# Editing a helical minibinder against a nucleotidyltransferase

The target was a nucleotidyltransferase from Candidatus Gottesmanbacteria, possibly just one domain of the protein. The binder was a 77-residue miniprotein with three helices.

Target sequence: MENPLKEKTTKQYQDLQKAIARLKETLALPPTRVHKDATIKRFELCFELAWKLLQSVCRLEGSESVGIRTIIRSAAQLEVIDDPSAWMSLLDARNETVHMYNESVADKVYEQTKNLVPLVEALLRKTEEILTNESIDQTR

Starting binder: NRQEIHFKIMRAYRRMLRYRRAALRTGDDDYRREAREIARELERLLREYDDSDDGESSPAVLEALARVRSVVRAVLQ

Modelled complex:
Amino acid sequence: MENPLKEKTTKQYQDLQKAIARLKETLALPPTRVHKDATIKRFELCFELAWKLLQSVCRLEGSESVGIRTIIRSAAQLEVIDDPSAWMSLLDARNETVHMYNESVADKVYEQTKNLVPLVEALLRKTEEILTNESIDQTR
Amino acid sequence: NRQEIHFKIMRAYRRMLRYRRAALRTGDDDYRREAREIARELERLLREYDDSDDGESSPAVLEALARVRSVVRAVLQ
């Protein structure tokens, strides 16, 4: 257990895998008000885990960026993610969740939650690649 | 500008490792040759990084680049 950052990143990867699976479950349900509310809540948690994983992956690459928007930009420059604009739009959607009492806002946010799934799945694949590289380096 | 060189290094390093894994998996000498070409590019980028005077590097950057140097050396041997 010689690399605490790698261990933390592995745990965050596993937690995000579970969170995205749970988000996908509620997205598969009929879009009743209750199901939309559950989906938005899971989106919030999933987004939180995703940006913290982004931060840790960037740190493995030597980047010490602070702040979500700076982390997204650094991740794009490092090609950890492909579409920083999509991540920025989802950050805006996550910030709108404080206004969920307004059904029009909630419906708009609900539709945007669907866009998080492919972004997280791409991030998980990239993270696995990076962690695999780290293992090869360490065993040599 | 030093950050730009650092990020170029890390992107190229990941590309080199993909080719290296493909070479190990397939035995195809084309993949090994590609990995070695990128390793030479990494040597040039690392020299450019060392020659830049933009500021001091953080411990995280130095640690990441030390890993890159070690693996590049192994690939080129």

The site on the target was mostly helical. It included hydrophobic L78 and I130, the acidic residues E61 and E79, a loop through G62, S63 and E64, and a largely polar helical stretch from K126 to D137. The binder lay across it with helix 1, while helix 3 reached the loop and the end of the polar stretch.

All structures and binding effects here were computed by a model, not measured. Each mutant was compared with the parent sequence, meaning the best design up to that point, and edit names always refer to the binder.

## H6->R

H6->R sharply decreased predicted affinity. The histidine, on helix 1, had hydrogen-bonded to the backbone of target E61 and rested against G62. With arginine, the model could not place the binder reliably, so there were no new contacts to inspect. A position this close to the target backbone may suit a compact ring better than a long, charged chain. H6 stayed.

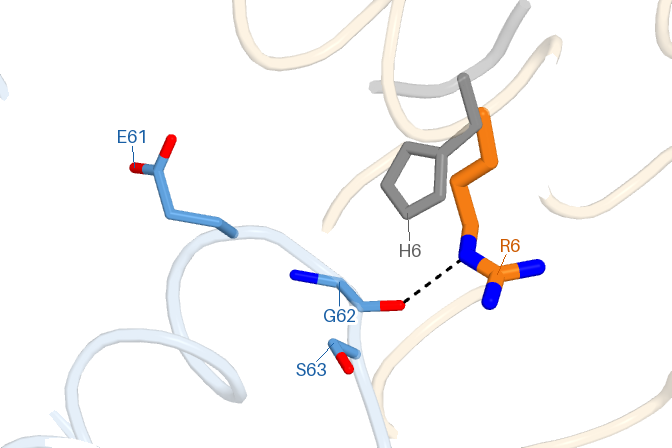
H6->R near target E61, G62 and S63, with the old side chain in gray, the new one in orange and target residues in blue. Each close-up shows one of several predicted models, with close polar atoms joined by dashes; only those that persist from model to model count as bonds in the text.

## R14->M

With R14->M, the modelled interaction got much weaker. In the middle of helix 1, the arginine had formed a salt bridge with target E61, donated a hydrogen bond to the L78 backbone and packed against E61 and I130. The mutant had no dependable bound arrangement. Methionine can mimic arginine's hydrocarbon stem but not its charged tip, which probably mattered more than any repulsion from nearby target K126. The edit was dropped.

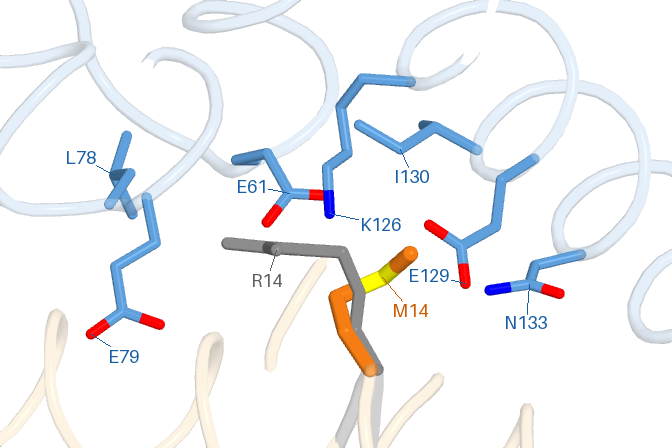
R14->M laid onto the parent's pose, among target E61, L78, K126 and I130.

## A60->F

A60->F increased predicted affinity. Alanine at this helix 3 position had touched only target G62 and E64. Phenylalanine kept those contacts and extended to L5 and R59. The ring likely filled space that a methyl group left open, meeting a leucine and the long side chain of an arginine. This mutant became the parent sequence.

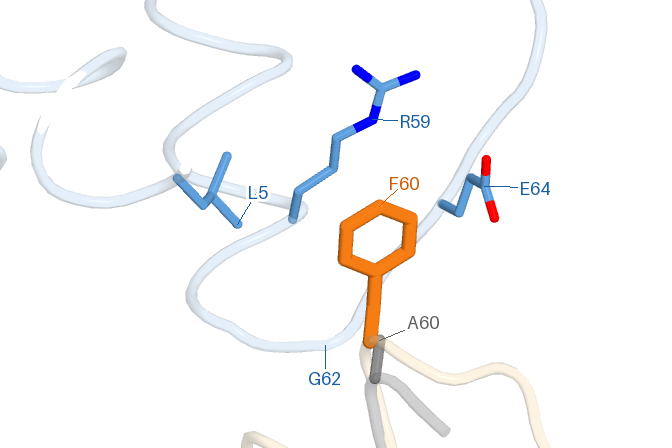
A60->F beside target L5, R59, G62 and E64.

## L17->M

The modelled interaction got stronger with L17->M. Leucine on helix 1 had packed against target N133, whereas methionine also reached I136. Its longer, unbranched chain seems suited to finding this hydrophobic residue in polar surroundings. Elsewhere, a backbone hydrogen bond appeared between binder V61 and target G62. M17 was carried forward.

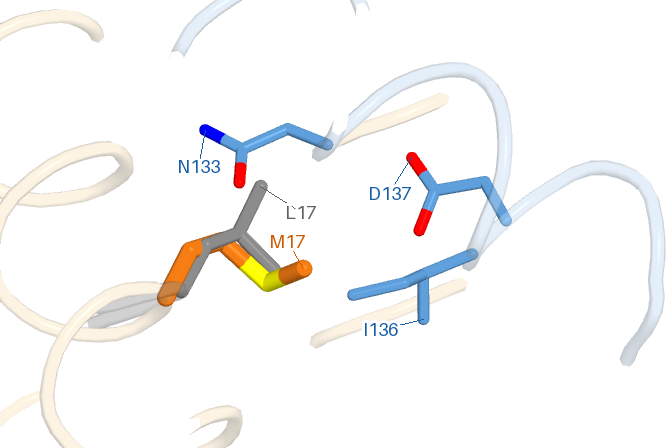
L17->M with target N133, I136 and D137.

## L24->F

L24->F left predicted affinity about where it was. The leucine, far along helix 1, had only grazed target R140, and phenylalanine made no lasting contact. The backbone hydrogen bond from binder V61 to target G62 also disappeared, at no evident cost. Extra bulk apparently had little to work with at this edge, and L24 was retained.

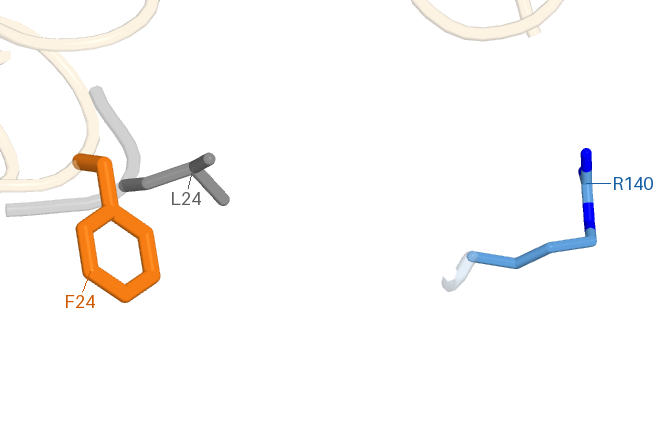
L24->F near target R140.

## F7->W/D30->R/F60->A/V71->A

Together, F7->W/D30->R/F60->A/V71->A caused a large drop in predicted affinity. On helix 1, F7 had packed against target S63, S74, Q77 and L78, but tryptophan held only Q77 and L78 despite its size. Returning position 60 to alanine gave up L5 and R59, and shortening V71 on helix 3 removed its contact with D137. Position 30, on helix 2, had no consistent target contact in either form. The V61 backbone bond to target G62 was lost too.

Poorer packing at positions 7 and 60 was a plausible cause, though this mutant could not apportion the blame. The set was discarded.

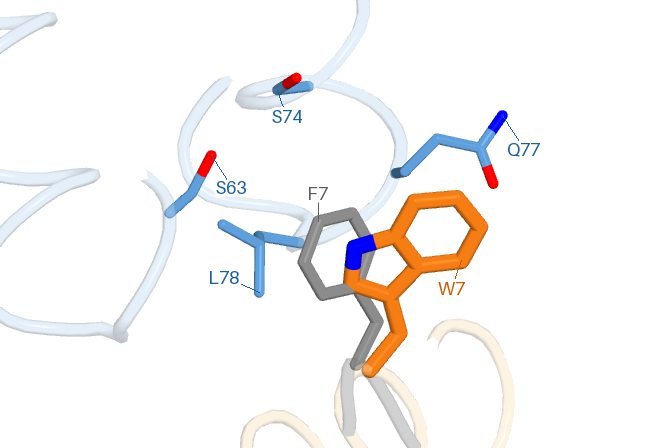
F7->W against target S63, S74, Q77 and L78.

## V71->A/A74->K

Predicted affinity rose with V71->A/A74->K. Both positions lay on helix 3. V71 had packed against target D137, which the alanine merely brushed, while the new K74 formed a salt bridge to it from a previously unengaged position. Binder R20 also paired with D137, and R18 gained packing against target E129, although the V61 backbone bond to G62 went away.

Trading a hydrophobic neighbour for positive ones makes chemical sense around an aspartate, but neither edit was tested alone. Both entered the parent sequence.

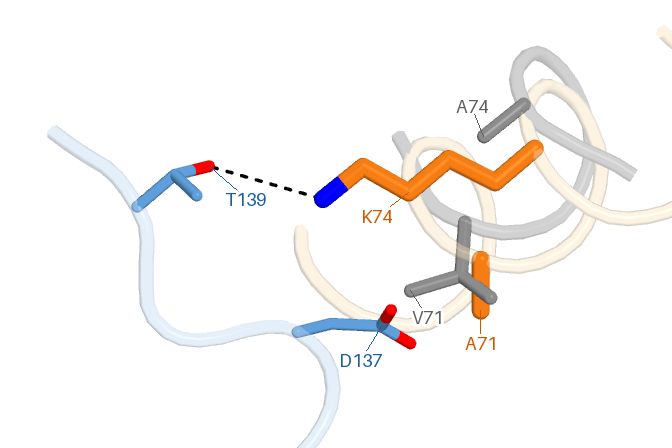
V71->A/A74->K near target D137 and T139.

## A12->L/A22->E/D30->R/S58->G

A12->L/A22->E/D30->R/S58->G strengthened the modelled interaction. Positions 12 and 22 on helix 1 and position 30 on helix 2 had no persistent target contact before or after. The loop residue S58 had skimmed target G62 and E64, and glycine lost even that.

The contacts did not explain the gain. An effect on the binder's own fold or loop geometry was possible, but no single edit could be credited. All four were kept.

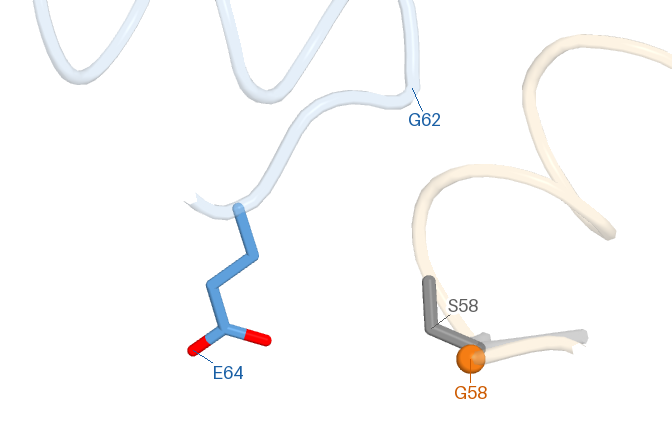
S58->G next to target G62 and E64.

## R18->K

R18->K made no appreciable difference to predicted affinity. On helix 1, the arginine had packed against target E129 and formed a salt bridge with it, while sitting near positively charged K126. The shorter lysine held no stable contact. The lost attraction may have been offset by reduced repulsion, or the bridge may simply have contributed little. The parent kept R18.

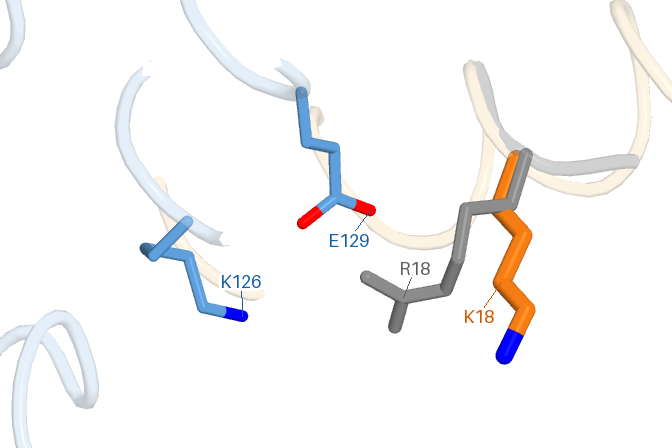
R18->K by target K126 and E129.

## M10->L

The modelled interaction weakened greatly with M10->L. This helix 1 methionine had packed against target E61 and L78, and the leucine mutant could not be docked with confidence. Since both side chains are hydrophobic and similar in size, shape was the likely issue: a flexible, unbranched chain can fit where a forked one cannot. M10 remained.

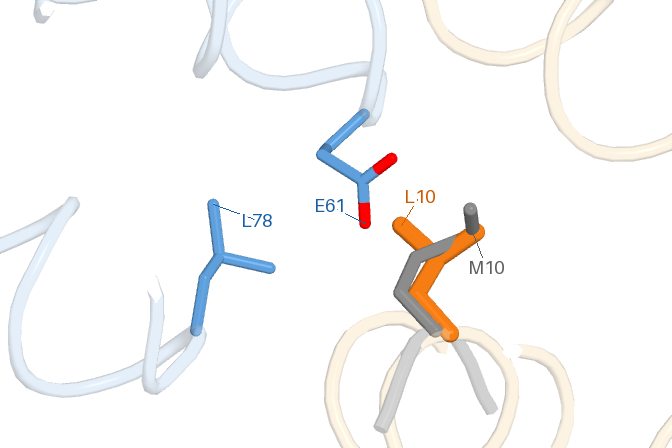
M10->L against target E61 and L78.

## M17->L

The reversion M17->L lowered predicted affinity. Leucine still packed against target N133 but no longer reached I136. This mirrored the earlier forward edit in a different sequence background, supporting the idea that methionine's reach was useful here. The parent sequence was unchanged.

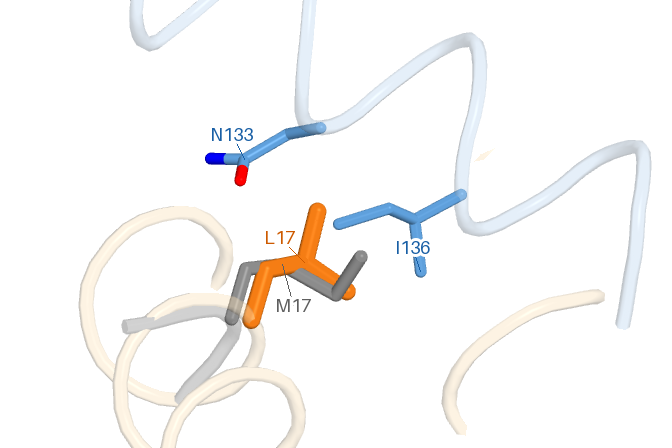
M17->L with target N133 and I136.

## Y13->W/F60->E

After Y13->W/F60->E, predicted affinity fell steeply. Y13 on helix 1 had by then been packing against target N133, and F60 against L5, R59, G62 and E64. The mutant's binding position was too uncertain to assign contacts. Glutamate removed the ring and put a negative charge near target E64, while tryptophan may have crowded position 13. Either could have contributed, and neither was adopted.

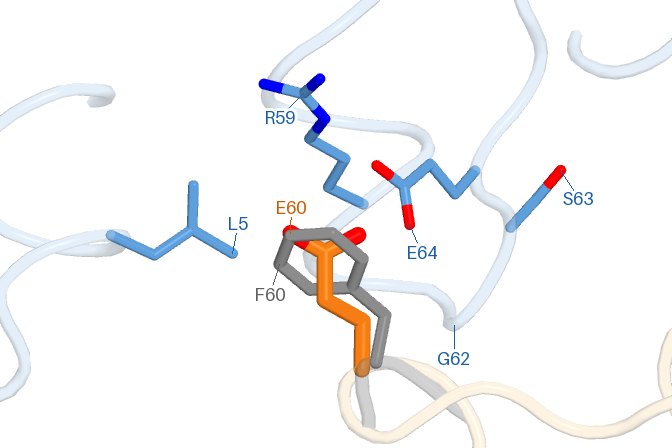
F60->E laid onto the parent's pose, near target L5, R59, G62 and E64.

## E63->G

The modelled interaction was essentially unchanged by E63->G. The glutamate, on helix 3, had been only marginally in touch with target N3, and glycine did not engage the target. That side chain appeared to add little at the interface, but removing it brought no benefit, so E63 stayed.

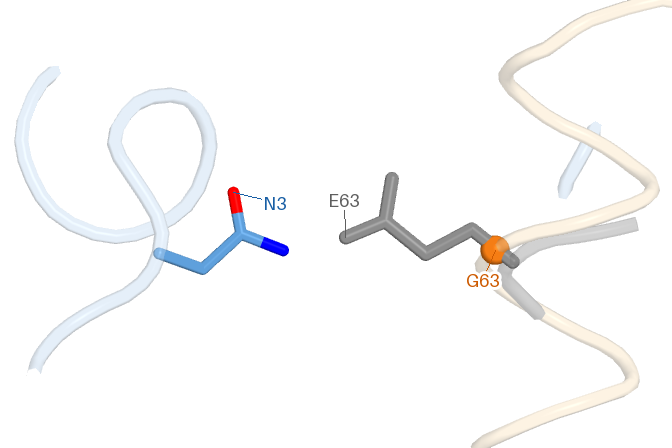
E63->G near target N3.

## R14->H/M17->E

R14->H/M17->E made the modelled interaction far weaker. Histidine still packed against target E61 and I130 and hydrogen-bonded to E61 and N133, but arginine's salt bridge and its bond to the L78 backbone were gone. E17 kept N133 and lost I136. Binder F7 also came away from target S74, and binder R11 from L78.

A shorter, mostly neutral histidine was probably a poor substitute for arginine, and glutamate added negative charge near an acidic stretch. Their separate effects were unresolved, and both were rejected.

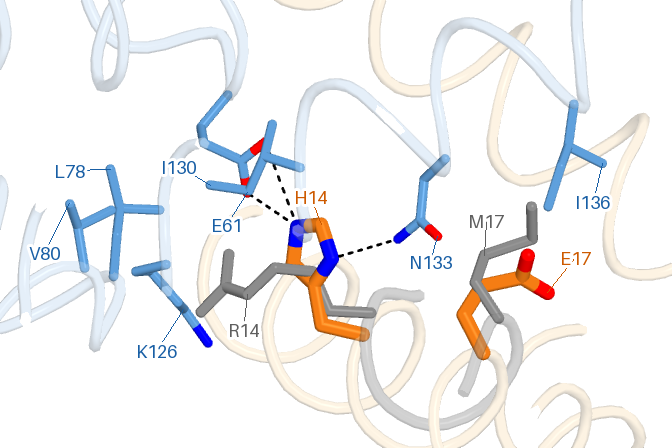
R14->H/M17->E among target E61, L78, I130, N133 and I136.

## R14->L/M17->K

A large decrease in predicted affinity followed R14->L/M17->K. Leucine lost arginine's contacts with target E61, L78 and I130, touching E129 instead. Lysine stayed against N133 and exchanged the I136 packing for a salt bridge with D137. That new ion pair did not rescue the mutant. As with methionine and histidine at position 14, the missing arginine tip was a likely factor, though K17 may have contributed. Neither edit was kept.

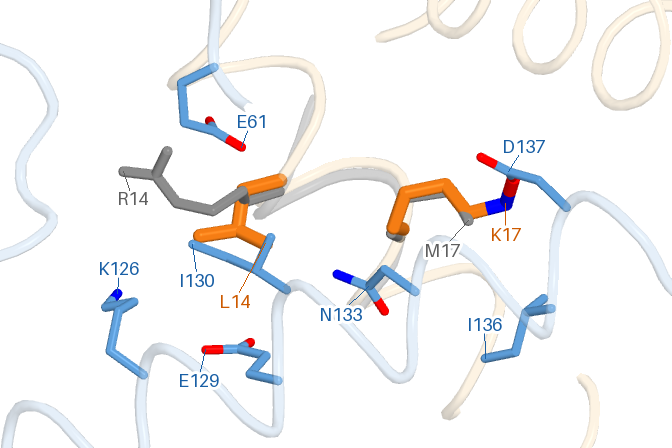
R14->L/M17->K among target E61, E129, I130, N133, I136 and D137.

## K74->R

With K74->R, predicted affinity held roughly steady. In the parent's model at this stage, the lysine packed against target D137 without a salt bridge. Arginine kept the packing and added a salt bridge and a hydrogen bond to the D137 backbone. Polar contacts at an exposed edge compete with water, which may explain why they earned nothing extra. K74 was left in place.

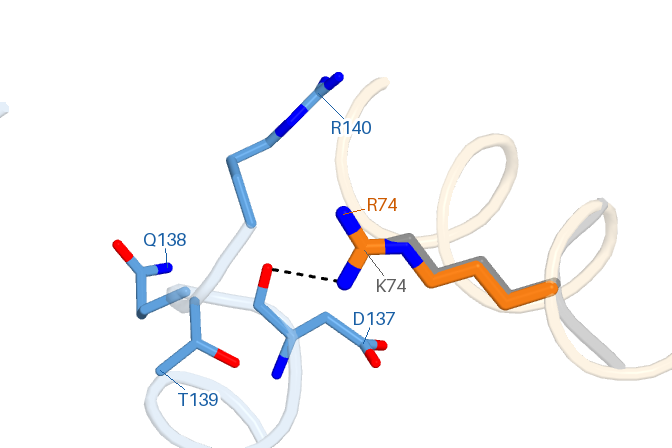
K74->R beside target D137 through R140.

## R11->S

R11->S reduced predicted affinity substantially. From helix 1, the arginine had hydrogen-bonded to the backbone of target Q77, lain along L78 and E79, and formed a salt bridge with E79. Serine managed only a hydrogen bond to E79, and new packing between binder L24 and target I136 did not compensate. The position seemed to need length, charge or both, so R11 was retained.

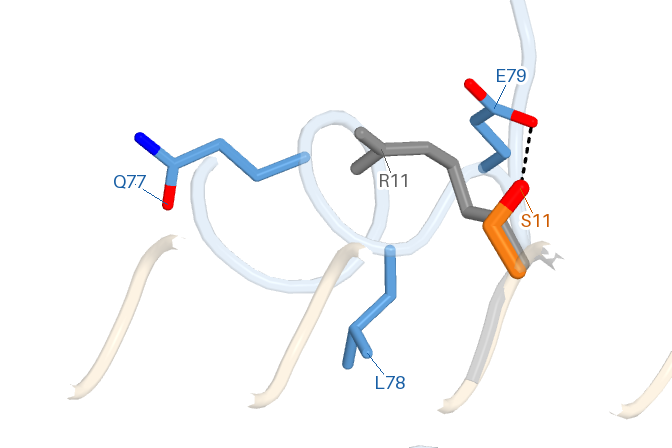
R11->S with target Q77, L78 and E79.

## F7->L/M17->L

The pair F7->L/M17->L gave a much weaker modelled interaction. L7 kept target Q77 and L78 but lost S63 and S74, as tryptophan had. L17 touched N133 and D137 instead of N133 and I136. Binder Y13 gained contacts with target E134, and K74 with R140, but R11 lost its packing on L78 and R21 lost its links to E129 and N133.

M17->L alone had cost less in this same parent, suggesting that losing the phenylalanine added to the damage. The mutant was set aside.

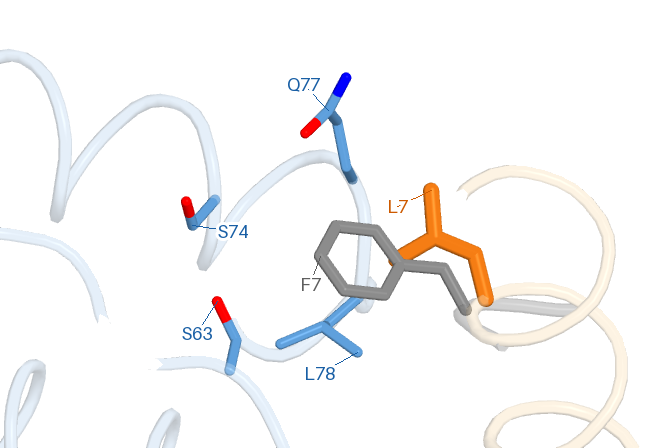
F7->L against target S63, S74, Q77 and L78.

## R20->W

R20->W barely moved predicted affinity. The helix 1 arginine had formed a salt bridge with target D137, while tryptophan found no regular partner. Binder K74 picked up packing against target R140. The bridge appeared dispensable, perhaps because K74 still offered a positive charge near D137. R20 stayed.

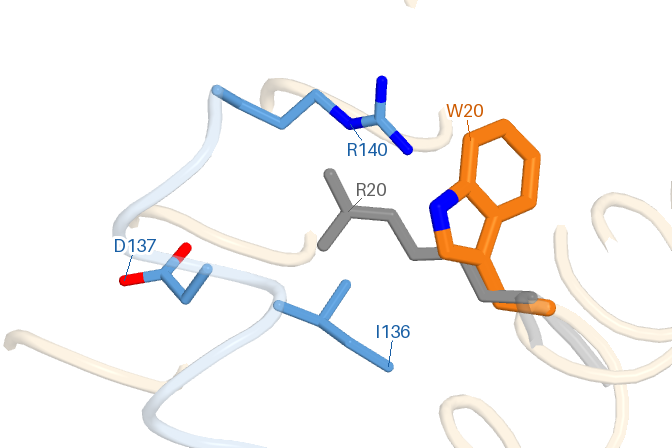
R20->W near target I136, D137 and R140.

## The resulting design

The best design carried A12->L/L17->M/A22->E/D30->R/S58->G/A60->F/V71->A/A74->K. Its predicted affinity was far higher than that of the starting binder, and its interface was modelled with confidence.

Final binder: NRQEIHFKIMRLYRRMMRYRREALRTGDDRYRREAREIARELERLLREYDDSDDGESGPFVLEALARVRSAVRKVLQ

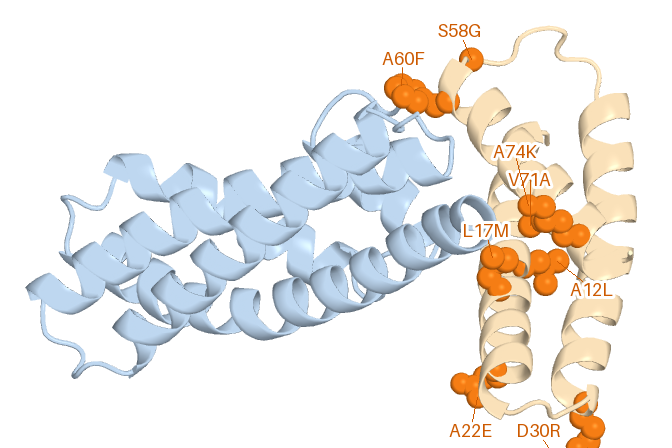
The final complex, with the target in pale blue, the binder in pale orange and side chains that differ from the start as orange spheres.

## What this target wants from a binder

The predictions favored a closely fitted helix 1, with binder H6, F7, M10, R11 and R14 carrying the core of the interface. That meant a compact hydrogen-bonding ring at position 6 against the target's E61 backbone, phenylalanine at 7 spanning S63, S74, Q77 and L78, and unbranched methionine at 10 against E61 and L78. Arginines at 11 and 14 paired with target E79 and E61 while also bonding to the target backbone.

Around that core, the model preferred methionine at 17 to reach target I136 and phenylalanine at 60 to reach L5 and R59. Alanine at 71 with a basic residue at 74 was favored as a pair near target D137. Binder positions 18, 20, 24 and 63 tolerated the substitutions tried, and extra polar contacts at the rim did not reliably raise predicted affinity.

The predictions argued against lengthening H6 to arginine, branching M10 or M17, and giving up either core arginine. Replacing F7 with a larger or smaller hydrophobic residue, putting charge at 17 or 60, and enlarging Y13 also looked unfavorable, though those edits were only seen in combinations.